Side-chain replacements in a minibinder against a SET domain-containing protein

The target, a SET domain-containing protein or one domain of it: MYRPLPDGLTIKESNVQGLGLFATKDFDADIVLGIVHIQNKNFPHGYIRTALGAFYNHSEDPNCVNVKGFWHQLPVCYLKTIRTIKAGEELTAKYTLYKDFKE

The starting binder, 64 residues long: GPSAVEILKEFLNLIYYEYTPKIFKLLGIIILKKYAKTPEDLKEGLKVIDEATEEYKKEWEARQ

Here is the predicted structure of the unmutated complex.
């Protein structure tokens, strides 16, 4: 059976918006958590969204960031922590930041 | 480095539950075509896609 969420992450009801992405363990700053979208020019908005990418919520004061990278030579965006995350915290990023990385 | 089939399996895991079974299958075929280097890659990859799609359909229907 497939498990689309990386280890240490889960989905729970968010106090902010519907469902949200939550840590089940501690993470240091600057930890790459997983791929949130895979660039594909033939797909709407130029990317294929992953399950991880579907569940994190937007915040104006986020604890994560989207960063450009590669996955088997394909351009992708990763979700990365930008500060220490404790187990139980919701993981968020600023959506407009990853729109700026789509090119 | 990883084979086309290994890359395909990683991809299908990343998008699991995100799309309908039809789209899941189509995306699998797109990725397989991108990385397959031999007819054997294609044959093996298509078998992986068919088997994964059948399992995915069952879980999708159970959620409806």
């Amino acid at each position: 059976m497939y498990r689309p969420l990386p280890d240490g992450l889960t989905i729970k009801e968010s106090n902010v918006q519907g469902l949200g992405l939550f840590a089940t363990k501690d993470f240091d700053a600057d930890i790459v958590l997983g791929i949130v979208h895979i660039q594909n020019k033939n797909f709407p908005h130029g990317y294929i969204r992953t399950a991880l990418g579907a569940f994190y919520n937007h915040s104006e004061d986020p604890n994560c960031v989207n960063v450009k990278g590669f996955w088997h030579q394909l351009p992708v965006c990763y979700l990365k922590t930008i500060r220490t995350i404790k187990a139980g915290e919701e993981l968020t990023a600023k959506y407009t930041l990853y729109k700026d990385f789509k090119e | 480095g990883p084979s086309a089939v290994e890359i395909l399996k990683e991809f299908l895991n990343l998008i699991y539950y995100e799309y309908t079974p039809k789209i899941f299958k189509l995306l699998g075929i797109i990725i397989l075509k991108k990385y397959a280097k031999t007819p054997e890659d294609l044959k093996e990859g298509l078998k992986v896609i068919d088997e994964a799609t059948e399992e995915y359909k069952k879980e999708w229907e159970a959620r409806q």

Let's look at the site. Helices 1 and 2 of the binder meet a hydrophobic patch formed by target Ile38, Phe43, Ile48 and Trp71. The loop between them reaches target Arg49, while helix 3 lies by the target's N terminus. All the structures and outcomes here come from computation, with nothing measured in the laboratory. Each design is compared with the best so far, which we call the parent.

1. We begin with p.Leu27Glu, which ranks worse than the starting binder. Leu27, on binder helix 2, rests against target Phe43 and Ile48, whereas the glutamate design cannot be placed reliably. A charge probably sits poorly on these nonpolar side chains, and leucine stays.

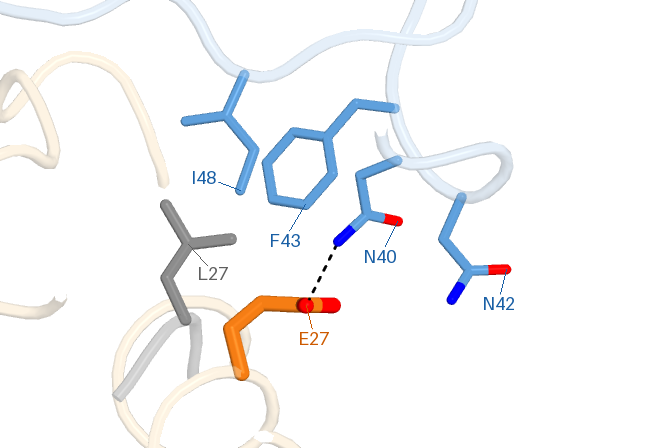
The replacement p.Leu27Glu, old side chain in gray and new in orange, with target Asn40, Asn42, Phe43 and Ile48 in blue. The close-ups each come from a single predicted structure, whose polar contacts are dashed; some don't hold up in repeat predictions, and the text doesn't count them.

2. With p.Lys34Glu, predicted affinity increases. This helix 2 position trades packing against target Leu74 for a hydrogen bond to target Asn40, whose amide suits a carboxylate. Binder Phe11 and Ile30 gain contact with target Phe43, and Ile30 with target Asn42, although binder Tyr19 loses its packing on target Phe43 and Ile48. The benefit may come from this wider resettling. This design becomes the parent.

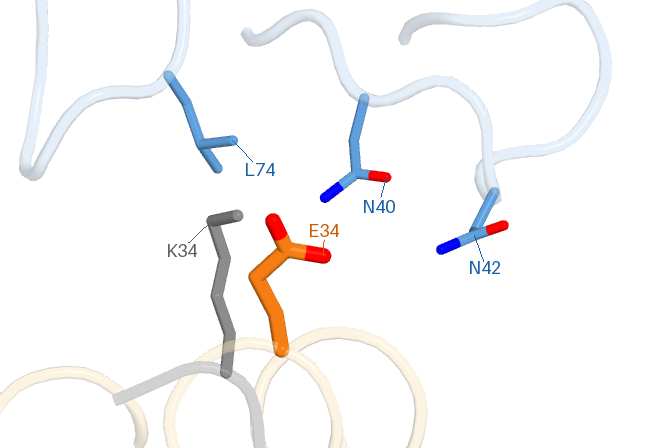
Binder p.Lys34Glu beside target Asn40, Asn42 and Leu74.

3. Next is p.Ile7His, and it ranks far worse. In the parent, this helix 1 isoleucine leans on target Trp71 and His72. Histidine yields no dependable pose; perhaps its polar ring is a poor substitute for a branched hydrocarbon. We keep the parent.

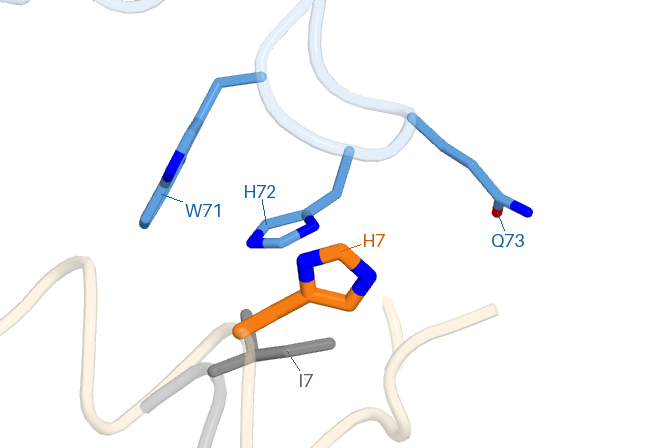
Binder p.Ile7His with target Trp71, His72 and Gln73.

4. Combining p.Glu34Met and p.Ala52Gly leaves predicted affinity about the same. Met34 packs against target Asn40 and Leu74 in place of the hydrogen bond, and Gly52 on helix 3 only grazes target Tyr2, where alanine packs. That suggests the hydrogen bond itself is replaceable. Neither replacement is carried forward.

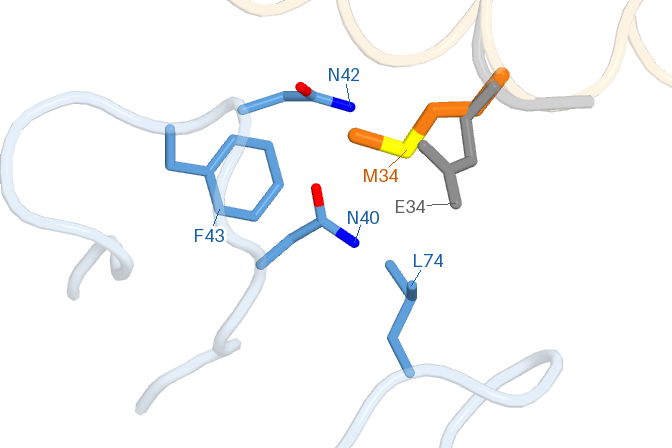
Binder p.Glu34Met among target Asn40, Asn42, Phe43 and Leu74.

5. The design with p.Phe11Tyr underperforms badly in silico. From helix 1, Phe11 reaches target Ile38, Phe43, Ile48 and Trp71. Tyrosine adds only a hydroxyl, yet the binding mode becomes uncertain. Burying a polar group in so snug a hydrophobic site is the likely cost, and phenylalanine remains.

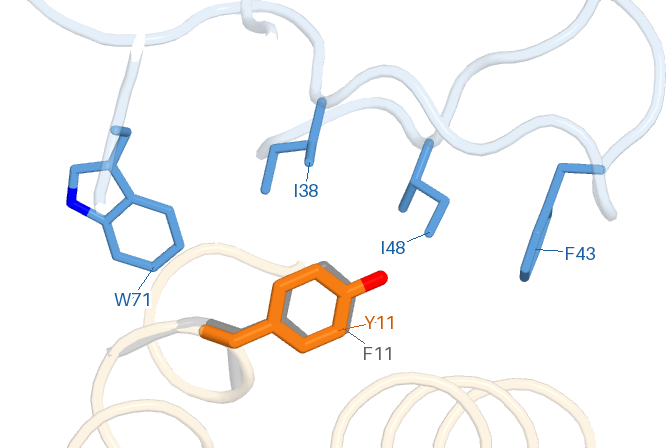
Binder p.Phe11Tyr amid target Ile38, Phe43, Ile48 and Trp71.

6. Together, p.Gly1Ser and p.Ile23Met come out ahead in the prediction. Binder position 1 has no lasting target contact either way. On helix 2, Met23 reaches target Pro44, whereas isoleucine has no steady partner. The longer, flexible chain is a plausible explanation, though it is not tested alone. Both replacements enter the parent.

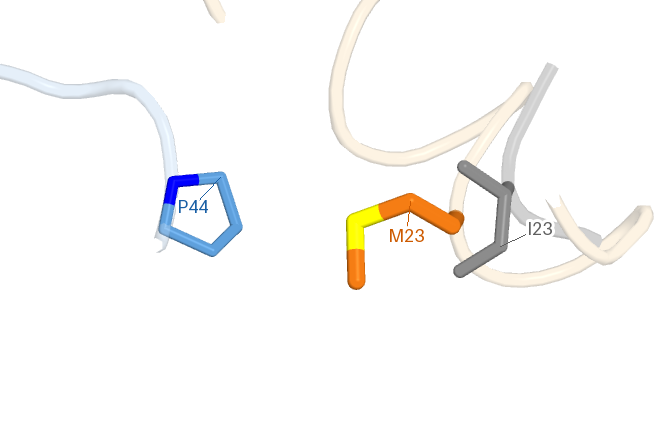
Binder p.Ile23Met next to target Pro44.

7. Predicted affinity is far lower with p.Leu14Gly and p.Phe24Asp. Leu14, on helix 1, packs against target Thr50 and forms a backbone-to-backbone hydrogen bond with target Ala51; Phe24, on helix 2, has no steady target contact. The new pose is unreliable. Glycine may loosen that anchor, and aspartate may disturb the binder's own fold. Both are dropped.

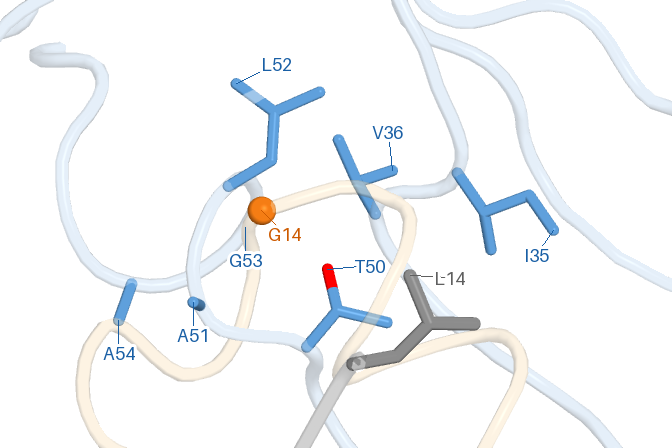
Binder p.Leu14Gly, laid onto the parent's pose, near target Ile35, Thr50 and Ala51.

8. With p.Asn13Trp, the design ranks about level with the parent. The helix 1 asparagine only brushes target Arg3 and Pro4, while tryptophan lies along target Pro4, Leu5 and Pro6. Binder Leu14 and Tyr17 also pick up target Ile35 and Phe55, respectively. The contacts do not explain why this extra packing brings no gain. The parent stands.

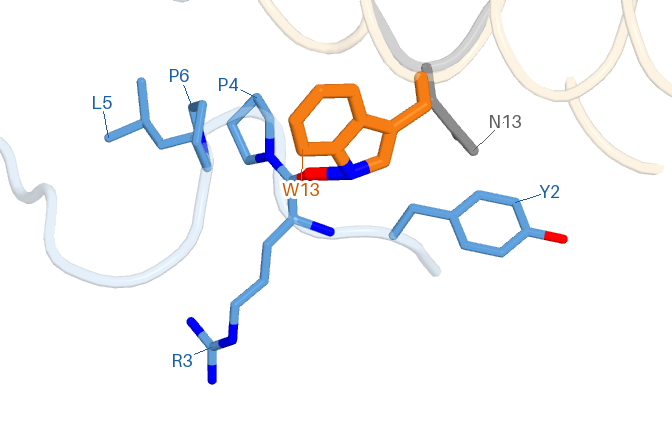
Binder p.Asn13Trp along target Tyr2 through Pro6.

9. For p.Ile30Met, predicted affinity decreases sharply. Ile30, on helix 2, sits against target Asn42 and Phe43, and the methionine design finds no convincing placement. Both residues are hydrophobic, so isoleucine's compact, branched shape may be what matters. It stays.

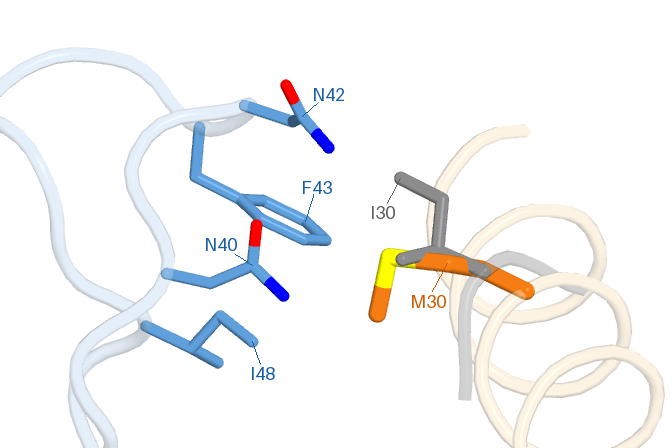
Binder p.Ile30Met facing target Asn40, Asn42, Phe43 and Ile48.

10. The replacement p.Leu12Glu makes little difference to predicted affinity. Neither side chain at this helix 1 position steadily touches the target, which probably explains why a charge is tolerated. The parent is unchanged.

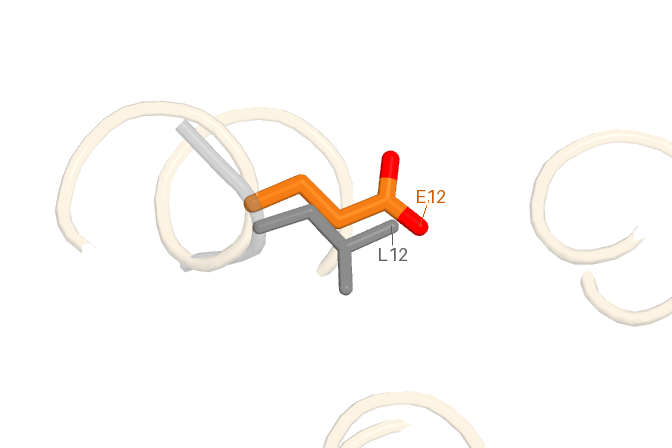
Binder p.Leu12Glu, with no target residue close enough to draw.

11. Now take p.Ile7Trp with p.Tyr19Trp, a pair that ranks far worse. In the parent, Ile7 meets target Trp71 and His72, while loop residue Tyr19 touches target Ile48 and hydrogen-bonds to the backbone of target Arg49. With no trustworthy new pose, we can only suspect that one or both indoles are too bulky. Neither is kept.

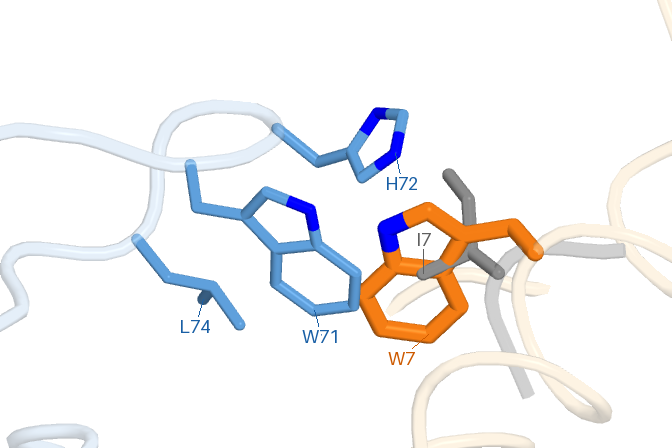
Binder p.Ile7Trp beside target Trp71, His72 and Leu74.

12. The pair p.Glu18Gln and p.Glu34Lys comes out behind in the prediction. Loop position 18 exchanges its salt bridge to target Arg49 for a hydrogen bond, adding packing on target Thr50 and Ala51. Lys34 leaves target Asn40 for Leu74, and the contacts that binder Phe11 and Ile30 gain in design 2 disappear. The return to lysine could explain the decline, so glutamine's share is unclear. Both glutamates stay.

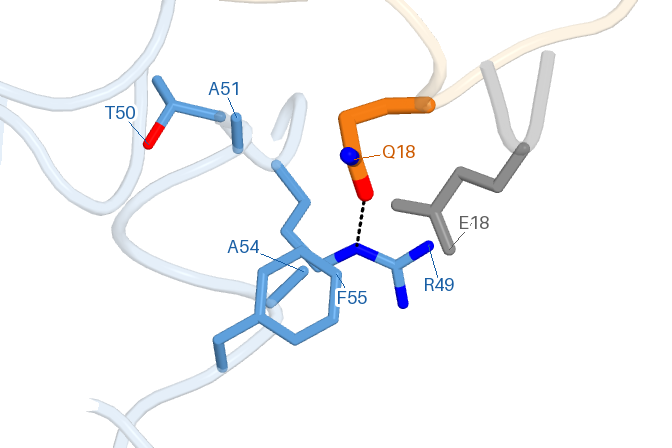
Binder p.Glu18Gln, with the parent laid onto the new pose, near target Arg49, Thr50 and Ala51.

13. With p.Phe11Lys and p.Ile31Thr, predicted affinity is much lower. The first swaps the ring in the hydrophobic patch for a charge; the second makes a helix 2 contact with target Phe43 smaller and more polar. No reliable pose emerges, and either loss of nonpolar surface could be responsible. The parent holds.

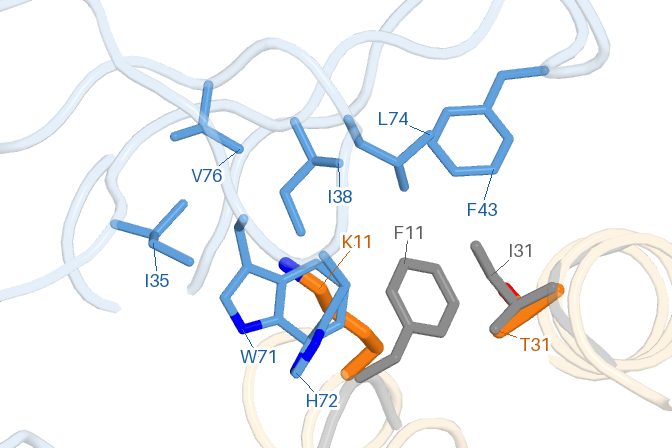
Binder p.Phe11Lys and p.Ile31Thr, laid onto the parent's pose, with target Ile38, Phe43, Trp71 and Leu74.

14. A design carrying p.Glu10Arg and p.Tyr17Val strongly underperforms in silico. Glu10, on helix 1, hydrogen-bonds to target Trp71 and His72; arginine, a donor rather than an acceptor, merely rests on Trp71. In the loop, valine loses tyrosine's faint touch on target Tyr2, and binder Tyr16 gains target Ala54. The lost hydrogen bonds may matter, but the replacements are not separated, and neither is retained.

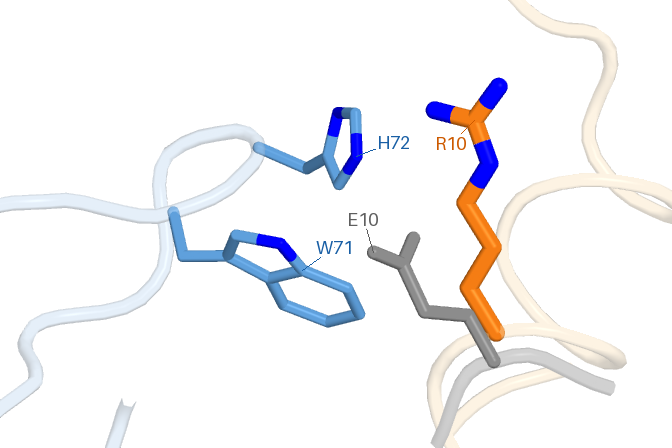
Binder p.Glu10Arg opposite target Trp71 and His72.

15. Predicted affinity is higher with p.Tyr16Phe and p.Asp50Glu. Without its hydroxyl, the loop ring moves from target Ala51 and Phe55 to target Tyr2. Binder Tyr17 takes up target Phe55, and binder Glu55 gains target Tyr2. Position 50, on binder helix 3, has no steady target contact before or after. The rearranged aromatics may help, though an indirect effect of Glu50 is possible. Both pass into the parent.

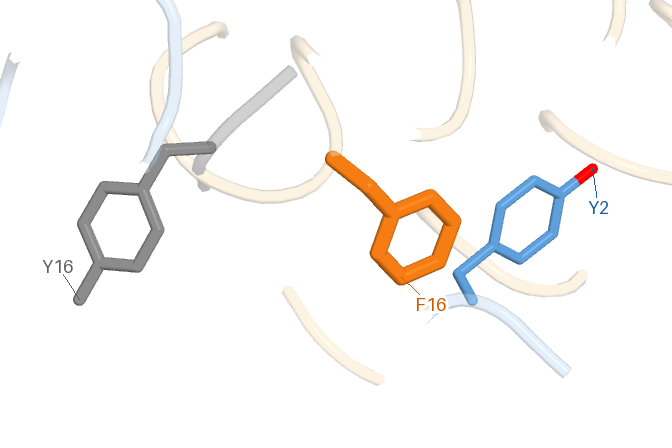
Binder p.Tyr16Phe, with the old binder laid onto the new pose, beside target Tyr2.

16. The combination of p.Leu12Phe and p.Tyr35Lys ranks far worse. Position 12 still only skims target Tyr2. On helix 2, Lys35 keeps the hydrogen bond to the target's His72 backbone and the packing on Leu74, but no longer packs against His72. Binder Ile7 loses its packing and Glu10 its hydrogen bond with target Trp71, and binder Asn13 leaves target Tyr2. These losses seem to outweigh binder Phe16 gaining target Ala51 and Phe55. We keep the parent.

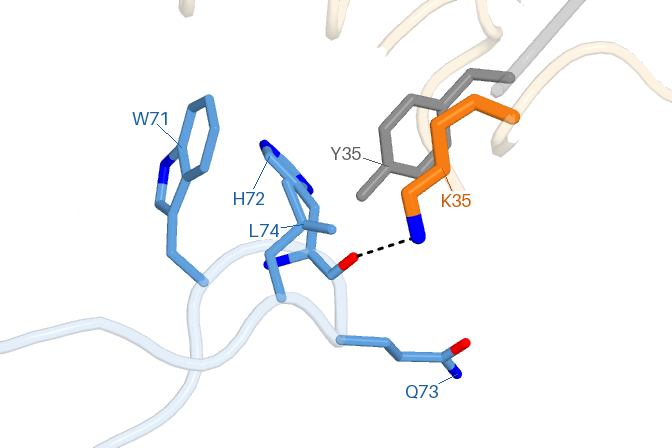
Binder p.Tyr35Lys near target Trp71, His72, Gln73 and Leu74.

17. With p.Leu14Asp and p.Glu18Lys, the design comes out far behind in the prediction. The parent's Leu14 packs against target Thr50 and Trp71, and its Glu18 pairs with target Arg49. The new complex is too uncertain to read, but a buried carboxylate and repulsion between lysine and arginine are both plausible costs. Neither replacement survives.

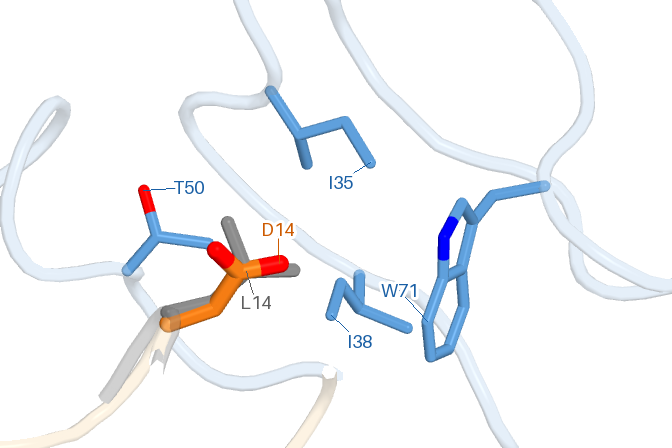
Binder p.Leu14Asp among target Ile35, Ile38, Thr50 and Trp71.

18. Predicted affinity decreases with p.Glu10Asp and p.Glu18Gln. Aspartate keeps the charge but seems too short, losing the hydrogen bonds to target Trp71 and His72 and scarcely reaching Trp71. Gln18 gives up the salt bridge to target Arg49 and settles on target Thr50 and Ala51, while binder Tyr17 leaves target Phe55. Either replacement could contribute, and both are discarded.

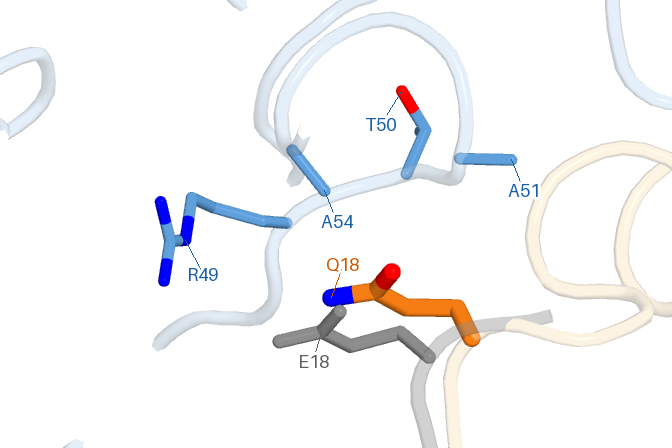
Binder p.Glu18Gln with target Arg49, Thr50, Ala51 and Ala54.

The best overall is design 15, which ranks far better than the start and has a confidently predicted interface. It carries p.Gly1Ser, p.Tyr16Phe, p.Ile23Met, p.Lys34Glu and p.Asp50Glu.

Its sequence: SPSAVEILKEFLNLIFYEYTPKMFKLLGIIILKEYAKTPEDLKEGLKVIEEATEEYKKEWEARQ

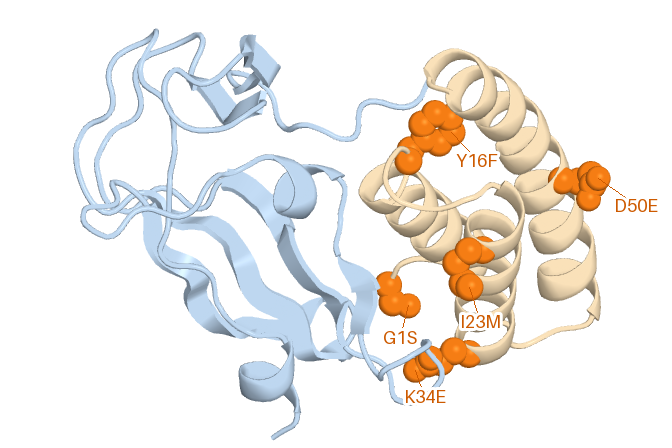
The final complex, target in pale blue and binder in pale orange, with side chains that differ from the start as orange spheres.

So what does this target want? The predictions favor closely fitted hydrophobic side chains: binder Phe11 in the central patch, Ile7 against target Trp71 and His72, and binder Leu27 and Ile30 on target Phe43. Paired replacements suggest, less directly, keeping binder Leu14, Tyr19, Ile31 and Tyr35, along with full-length glutamates at 10, for target Trp71 and His72, and at 18, for target Arg49.

At the rim, the predictions favor glutamate over lysine at binder position 34, with methionine apparently tolerated. Binder Met23 by target Pro44 and binder Phe16 by target Tyr2 each accompany a predicted gain. They argue against added polarity in the hydrophobic patch, even a single hydroxyl, and against assuming that one nonpolar shape can stand in for another.